# Side-chain replacements in a minibinder against a HAD family phosphatase

The surface covered on the target, a HAD family phosphatase from Microbacterium sediminis, comprised a largely hydrophobic helical patch and an arginine-rich loop near the C-terminus. Structures and effects on binding were all computed, and none was measured experimentally.

Target sequence: MPRPAPGRGTPPFDRESPVIPPRTAPAAVLWDMDGTIVDSEHHWIAAAHDIVRAHAPAAARTGLDALVGMAIPDGALLMRALGVDLPVDEIVRRQVAGVLTRMAAEPPRWRPGARELLAAVRAAGIPQALVTMSYRETADPVIAALPPGTFDVVVTGDDVDRGKPFPDAYLRAAGALAGAPDRAVAIEDSPTGSRRREPRGSR

Starting binder, 73 residues: MTEEELRILVKEILDDLGEDVELAAEYDPGEDAYFVDEIDPDTGELYFAVAIPAHLAVSEAAARRFAQEYLSR

In silico complex, binder last:
């Protein structure tokens, strides 16, 4: 799913510690969904292409890979910039519906090793949460395709005002697992930039 | 469009919104996007304003529309 620029208050994954402490068992594992557990970006891109072809046919051949990493409403702004003359909320609604239709047409494209690691974490008695910027209704089919009780907590894009890299969703998930957030380990596929960025207006 | 052209474009938008800020623009190859940040005049720290995907940056009209709508909300 789309990611905003790095934000203030995000726990650093690339801490500047001169000494690497011994590994200890994590208090919790926090999982990203898209690109980490399942390959799903193609559904979002394909649904966006359907919208652009229907509402801005002059831009129909434009690549939409830039949607990867954007918050869903920001992706709608991208489509509007290409000429889609629909309100942001309507574009989002249509894109989500298209993703759901596409997800229903085939089994999830599981990332290799993801289901095995989810099972191993659960067998070790370590709490785990799903933290995704996808909306609940697109996360639910993926959750339903996993064994019941795989996640102790699910935080979705419609649960938070600010997504990754802002810490809001991760802290919410870690707190709900009754864990110390600093002992939770996040699993996701995207590298963060080397440079810290805070939203303007947060000063 | 160049980094400087996009900086000016975003500056024009922010000026129209009543925000008199200094900006820095930089292409990020990892995101394939131009990041435009506000510069704190006292500390030099950067604050994210907007990221314009490179494929929109080939059209001033598309880049302007995207940035205008993003910054206006």
């Amino acid at each position: 799913m789309p990611r905003p620029a790095p934000g203030r208050g995000t726990p650093p994954f690339d801490r500047e510690s001169p000494v690497i402490p011994p590994r200890t068992a994590p208090a919790a594992v926090l999982w990203d969904m898209d690109g980490t557990i399942v390959d799903s970006e193609h559904h979002w891109i394909a649904a966006a292409h359907d919208i652009v072809r229907a509402h801005a046919p002059a831009a129909a051949r434009t690549g939409l890979d830039a949607l990867v990493g954007m918050a869903i409403p920001d992706g709608a702004l991208l489509m509007r910039a290409l000429g889609v003359d629909l309100p942001v909320d309507e574009i989002v609604r249509r894109q989500v519906a298209g993703v759901l239709t596409r997800m229903a047409a085939e089994p999830p494209r599981w990332r290799p090793g993801a289901r095995e690691l989810l099972a191993a974490v659960r067998a070790a008695g370590i709490p785990q949460a799903l933290v995704t910027m996808s909306y609940r209704e697109t996360a639910d089919p993926v959750i339903a395709a996993l064994p019941p009780g795989t996640f102790d907590v699910v935080v979705t894009g419609d649960d938070v005002d600010r997504g990754k890299p802002f810490p809001d969703a991760y802290l919410r998930a870690a707190g709900a697992l009754a864990g110390a957030p600093d002992r939770a380990v996040a699993i996701e596929d995207s590298p963060t930039g080397s440079r810290r960025r805070e939203p303007r207006g947060s000063r | 469009m160049t980094e400087e052209e996009l900086r000016i474009l975003v500056k024009e938008i922010l000026d129209d919104l009543g925000e008199d800020v200094e900006l820095a623009a930089e292409y990020d190859p990892g995101e394939d996007a131009y990041f435009v940040d506000e510069i704190d005049p006292d500390t030099g720290e950067l604050y994210f304003a907007v990221a314009i995907p490179a494929h929109l940056a080939v059209s001033e009209a598309a880049a302007r529309r995207f940035a205008q709508e993003y910054l206006s909300r």

Each trial modified the template, meaning the best design up to that point. Residues belong to the binder unless assigned to the target.

## Trial 1

Replacing glutamate 19, alanine 62 and glutamine 68 with arginine was predicted to strengthen binding. In helix 3, Ala62 had only grazed target Ala81, whereas Arg62 lay against target Ala81 and Leu82, plausibly covering them with its aliphatic stem. Loop residue 19 lost its salt bridge to target Arg200, and position 68 made no lasting contact before or after. No replacement could be credited individually, and all three entered the template.

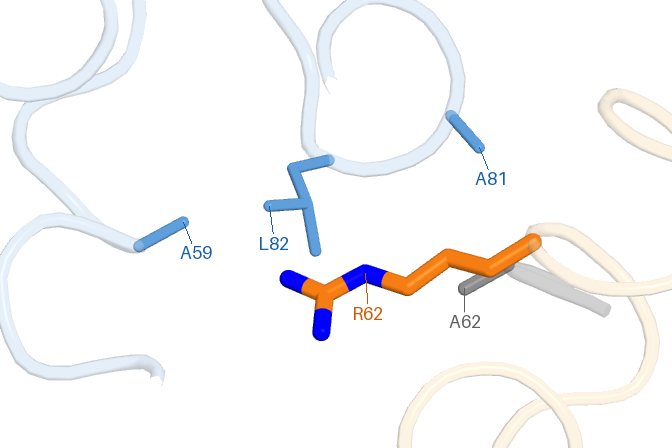
Alanine 62 to arginine near target Ala59, Ala81 and Leu82, with the old side chain gray, the new one orange and target residues blue. The close-ups each come from a single predicted structure, whose polar contacts are dashed; some don't hold up in repeat predictions, and the text doesn't count them.

## Trial 2

The variant combining phenylalanine 35 to tryptophan, phenylalanine 66 to tyrosine and arginine 73 to lysine was a much weaker predicted binder than the template and was discarded. Trp35, in strand 2, rested on target Arg195. Tyr66 still met target Leu77 and Leu78, but brought a hydroxyl to a nonpolar site. Lys73 kept the salt bridge to target Asp74, while both it and Glu69 lost contact with target Leu77. Poorer coverage of this leucine may have contributed.

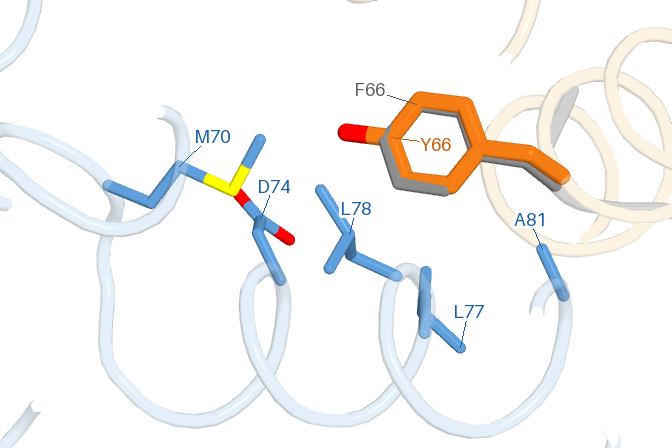
Phenylalanine 66 to tyrosine, with target Met70, Asp74, Leu77, Leu78 and Ala81.

## Trial 3

After glutamate 31 to tyrosine, phenylalanine 48 to tryptophan and arginine 65 to glutamine, the binder was expected to hold the target more loosely, and the template stood. The pose shifted, and strand 3 residue 48 exchanged its contact with target Pro165 and backbone hydrogen bond to target Glu198 for contacts with target Pro4 and Pro199. Gln65 preserved the hydrogen bond to the backbone of target Arg80 and removed a like-charge pairing, but no longer leaned on that residue. Loop residue 31 remained peripheral.

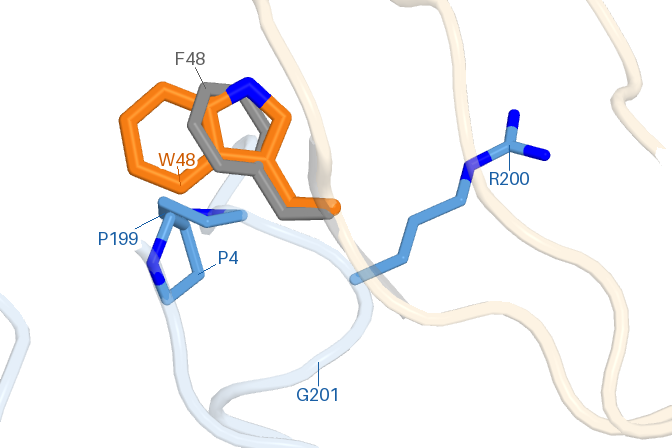
Phenylalanine 48 to tryptophan, the old binder laid onto the new pose, with target Pro4, Pro199 and Arg200.

## Trial 4

The computed effect of glutamate 69 to aspartate on binding was negative, and it was not retained. This helix 3 position kept its salt bridge to target Arg80 and its contact with target Leu77, but stopped packing against the arginine. Side-chain length therefore appeared to matter in addition to charge.

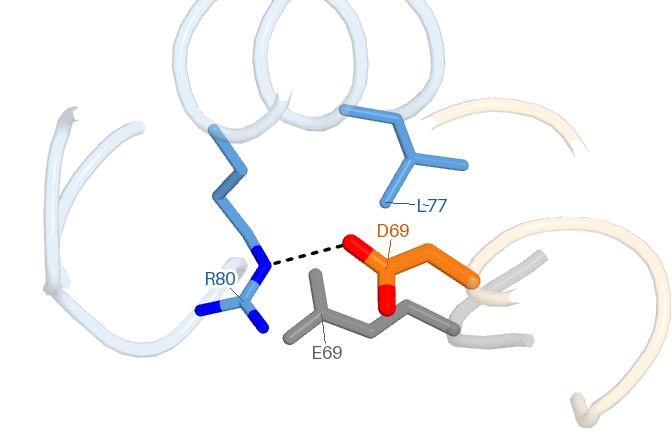
Glutamate 69 to aspartate beside target Leu77 and Arg80.

## Trial 5

With glutamate 38 to glutamine, glutamate 45 to lysine and arginine 62 to methionine, the binder was predicted to rank below the template, which was kept. Neutralizing position 38 in strand 2 removed a salt bridge to target Arg200, and Met62 reached target Leu82 but not Ala81. Lys45, like the glutamate before it, made no persistent contact. A more positive sheet may have suited the arginine-rich loop poorly, although Asp28 gained a salt bridge to target Arg195.

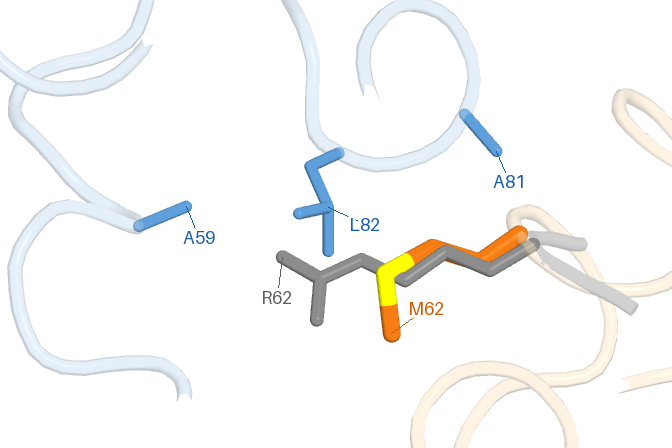
Arginine 62 to methionine near target Ala59, Ala81 and Leu82.

## Trial 6

Changing histidine 55 to isoleucine moved modelled binding upward. The histidine, in helix 2, had rested against target Thr62. The isoleucine instead engaged target Ala66 and Leu78, and neighboring Leu56 also reached that leucine. A branched, nonpolar side chain probably fitted this hydrophobic patch better than a polar ring. Ile55 joined the template.

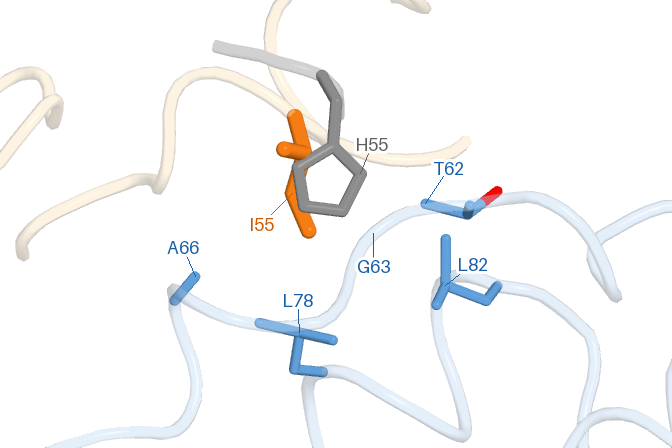
Histidine 55 to isoleucine, with target Thr62, Ala66, Leu78 and Leu82.

## Trial 7

Arginine 65 to methionine, phenylalanine 66 to isoleucine and glutamate 69 to arginine together made predicted binding far weaker and were rejected. The variant could not be placed reliably, so its contacts were unknown. The template's helix 3 had gripped target Arg80 through a hydrogen bond and a salt bridge, and covered target Leu77 and Leu78 with an aromatic ring. Removing these features while presenting a positive charge to the arginine was a likely cause.

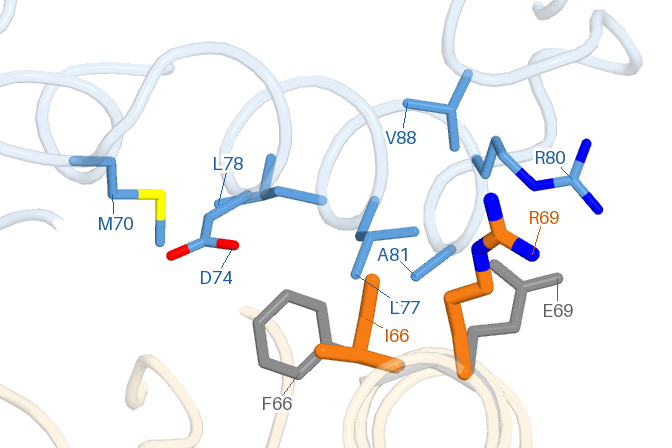
Glutamate 69 to arginine and phenylalanine 66 to isoleucine, laid onto the earlier design's pose, with target Leu77, Leu78 and Arg80.

## Trial 8

The valine 58 to threonine variant was computed to be roughly equivalent to the template and was not adopted. Neither side chain at this helix 2 position engaged the target, consistent with tolerance of the added hydroxyl.

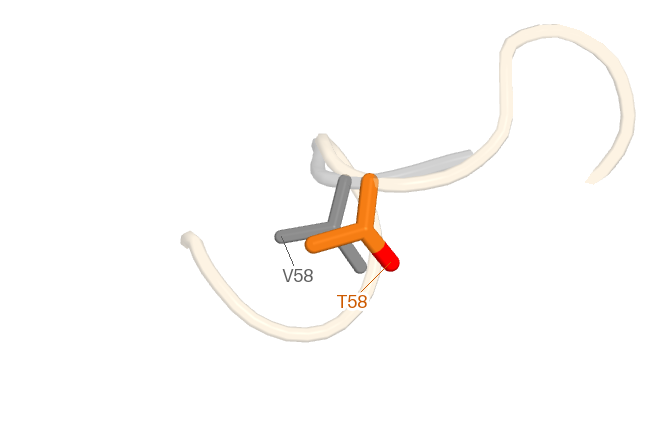
Valine 58 to threonine, with no target residue close enough to be drawn.

## Trial 9

After leucine 46 to arginine, tyrosine 47 to glutamate and arginine 73 to methionine, the modelled binder held on about as tightly as the template, which remained in place. The pose shifted, and position 47 in strand 3 lost its contacts with target Pro199, Arg200 and Arg203. Met73 stayed against target Leu77 but could not pair with target Asp74. Position 46 stayed clear of the target. The contacts did not explain why these losses were tolerated.

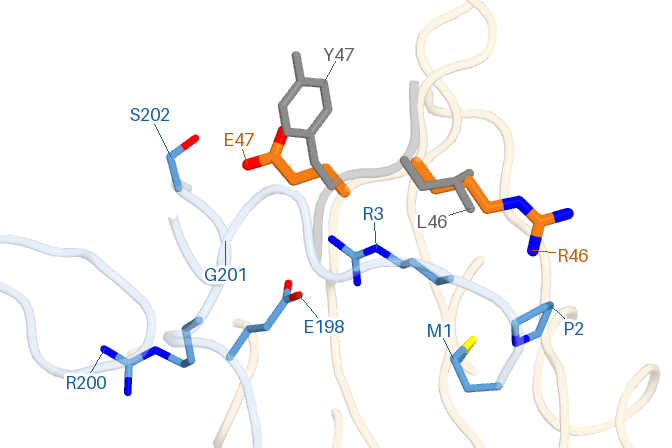
Tyrosine 47 to glutamate and leucine 46 to arginine near target Arg3, Glu198 and Arg200.

## Trial 10

The predicted effect of aspartate 37 to asparagine was neutral, leaving the template unchanged. This strand 2 aspartate had paired with target Arg197 in the starting design, but no longer did so in the template. The asparagine made no stable contact either.

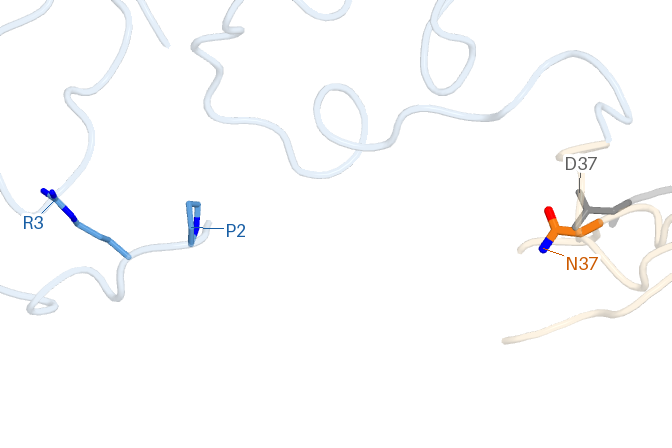
Aspartate 37 to asparagine near target Pro2 and Arg3.

## Trial 11

With proline 29 to glutamate, phenylalanine 48 to tryptophan and arginine 62 to glutamine, the binder was expected to rank alongside the template and was set aside. In a shifted pose, Trp48 kept target Arg197 but traded target Pro165 and Phe166 for Pro199. Gln62 only brushed target Ala81 and Leu82, and loop position 29 remained unengaged. Neither Phe48 nor Arg62 appeared indispensable in this combination.

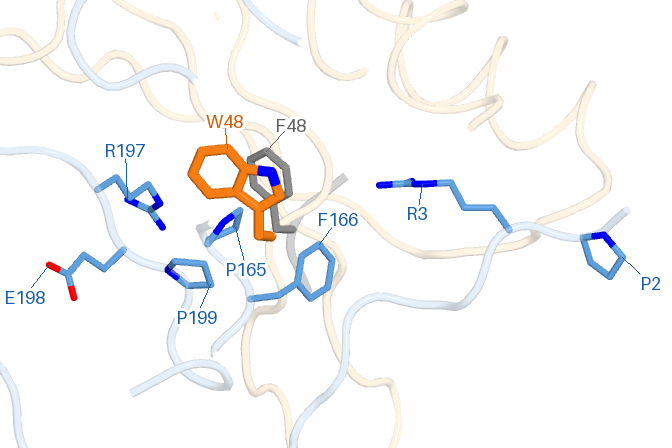
Phenylalanine 48 to tryptophan, with target Pro165, Phe166, Arg197 and Pro199.

## Trial 12

Replacing proline 53 with glycine moved computed binding sharply downward, so the proline stayed. No dependable binding arrangement emerged. The proline ring, in strand 3, had nestled against target Ala66, Met70 and Leu78. Glycine offered no side chain to fill this site and probably also loosened the backbone leading into helix 2.

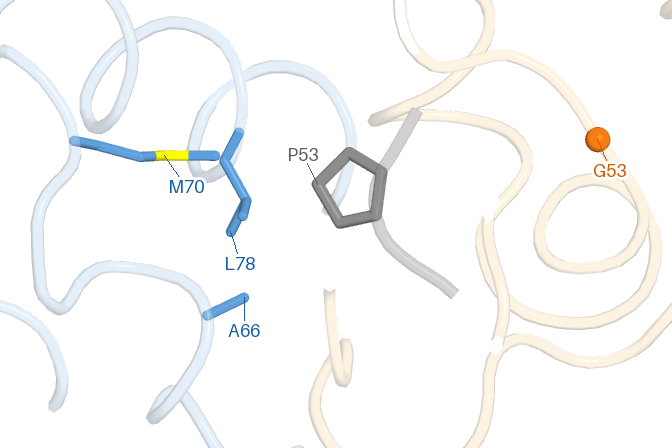
Proline 53 to glycine, laid onto the earlier design's pose, with target Ala66, Met70 and Leu78.

## Trial 13

Tyrosine 47 to glutamate, made alone, left predicted binding essentially unchanged and was not carried forward. The tyrosine had lain across target Pro199, Arg200 and Arg203 and hydrogen-bonded to the last, whereas the glutamate merely skimmed target Glu198. Either those contacts contributed little or a negative charge near the basic loop compensated for them.

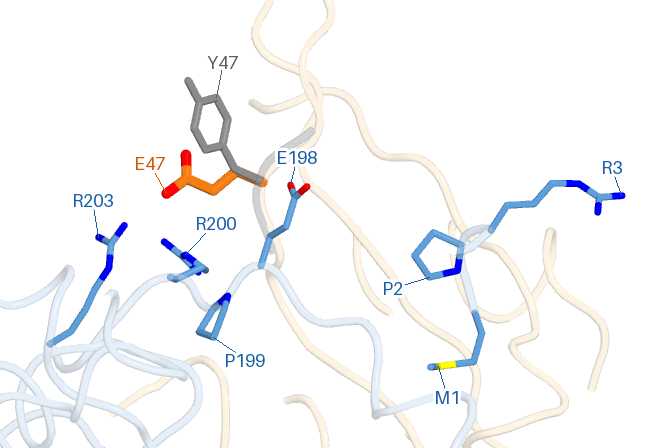
Tyrosine 47 to glutamate, with target Glu198, Pro199, Arg200 and Arg203.

## Trial 14

The variant carrying isoleucine 13 to valine, isoleucine 55 to histidine and glutamate 69 to aspartate was a far weaker predicted binder and was dropped. His55 made only glancing contacts, and both Pro53 and Leu56 lost target Leu78. Asp69 retained the salt bridge to target Arg80, and position 13, in helix 1, lay outside the interface. The result agreed with the single replacements at positions 55 and 69.

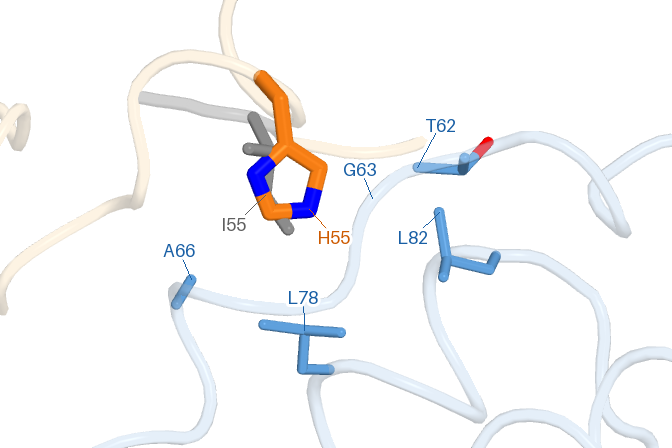
Isoleucine 55 to histidine, with target Thr62, Ala66, Leu78 and Leu82.

## Trial 15

After glutamate 26 to tryptophan, glutamate 45 to tryptophan and phenylalanine 48 to tyrosine, the binder was expected to hold about as tightly as the template, which was retained. Trp26, in strand 1, gained contact with target Arg197, while Trp45 gave up a salt bridge to target Arg203. Tyr48 kept only target Phe166, and Ile55 lost target Ala66. Gains and losses may have offset each other.

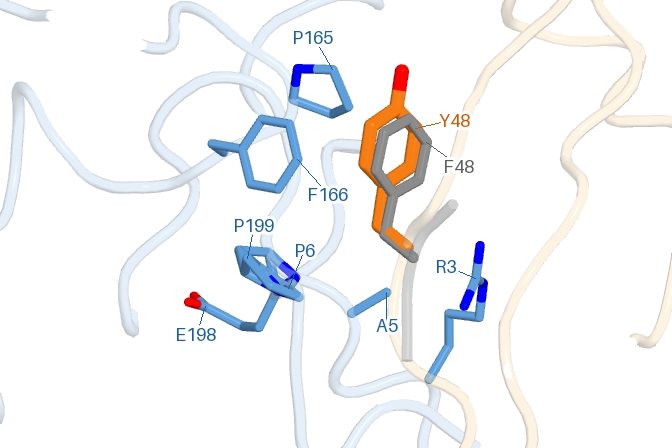
Phenylalanine 48 to tyrosine near target Pro165, Phe166 and Pro199.

## Final design and target preferences

The best design came from trial 6 and carried Arg19, Ile55, Arg62 and Arg68. Its interface was confidently modelled, and its predicted binding far exceeded that of the starting design.

Final sequence: MTEEELRILVKEILDDLGRDVELAAEYDPGEDAYFVDEIDPDTGELYFAVAIPAILAVSEARARRFAREYLSR

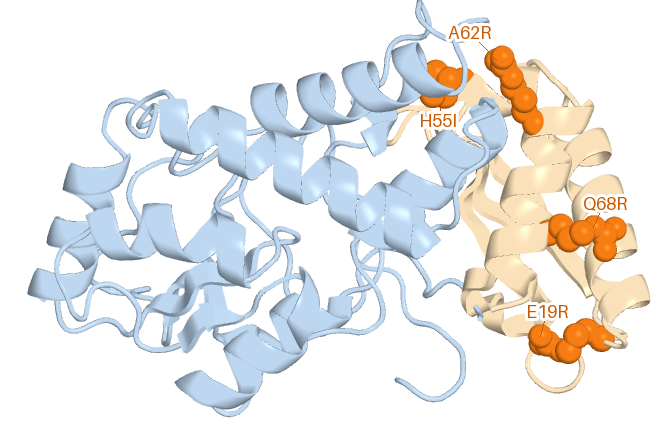
The final complex, with the target pale blue, the binder pale orange and side chains differing from the start as orange spheres.

The predictions favored close nonpolar coverage of target Ala66, Met70, Leu77, Leu78, Ala81 and Leu82. Proline at binder position 53 and isoleucine at 55 had the clearest support, with Leu56 and Phe66 extending the cluster. At its edge, glutamate was preferred to aspartate at 69, opposite target Arg80. Arg65 hydrogen-bonded to that residue's backbone and Tyr70 lay against target Asp74 and Leu77, though neither was tested alone.

The sheet facing the target's arginine-rich loop, with acidic residues and aromatics at 35, 47 and 48, was more forgiving, particularly at 37 and 47. The predictions argued against glycine at 53, histidine at 55, shortening residue 69 and, less certainly, combined changes that disturbed helix 3 around target Leu77 and Arg80.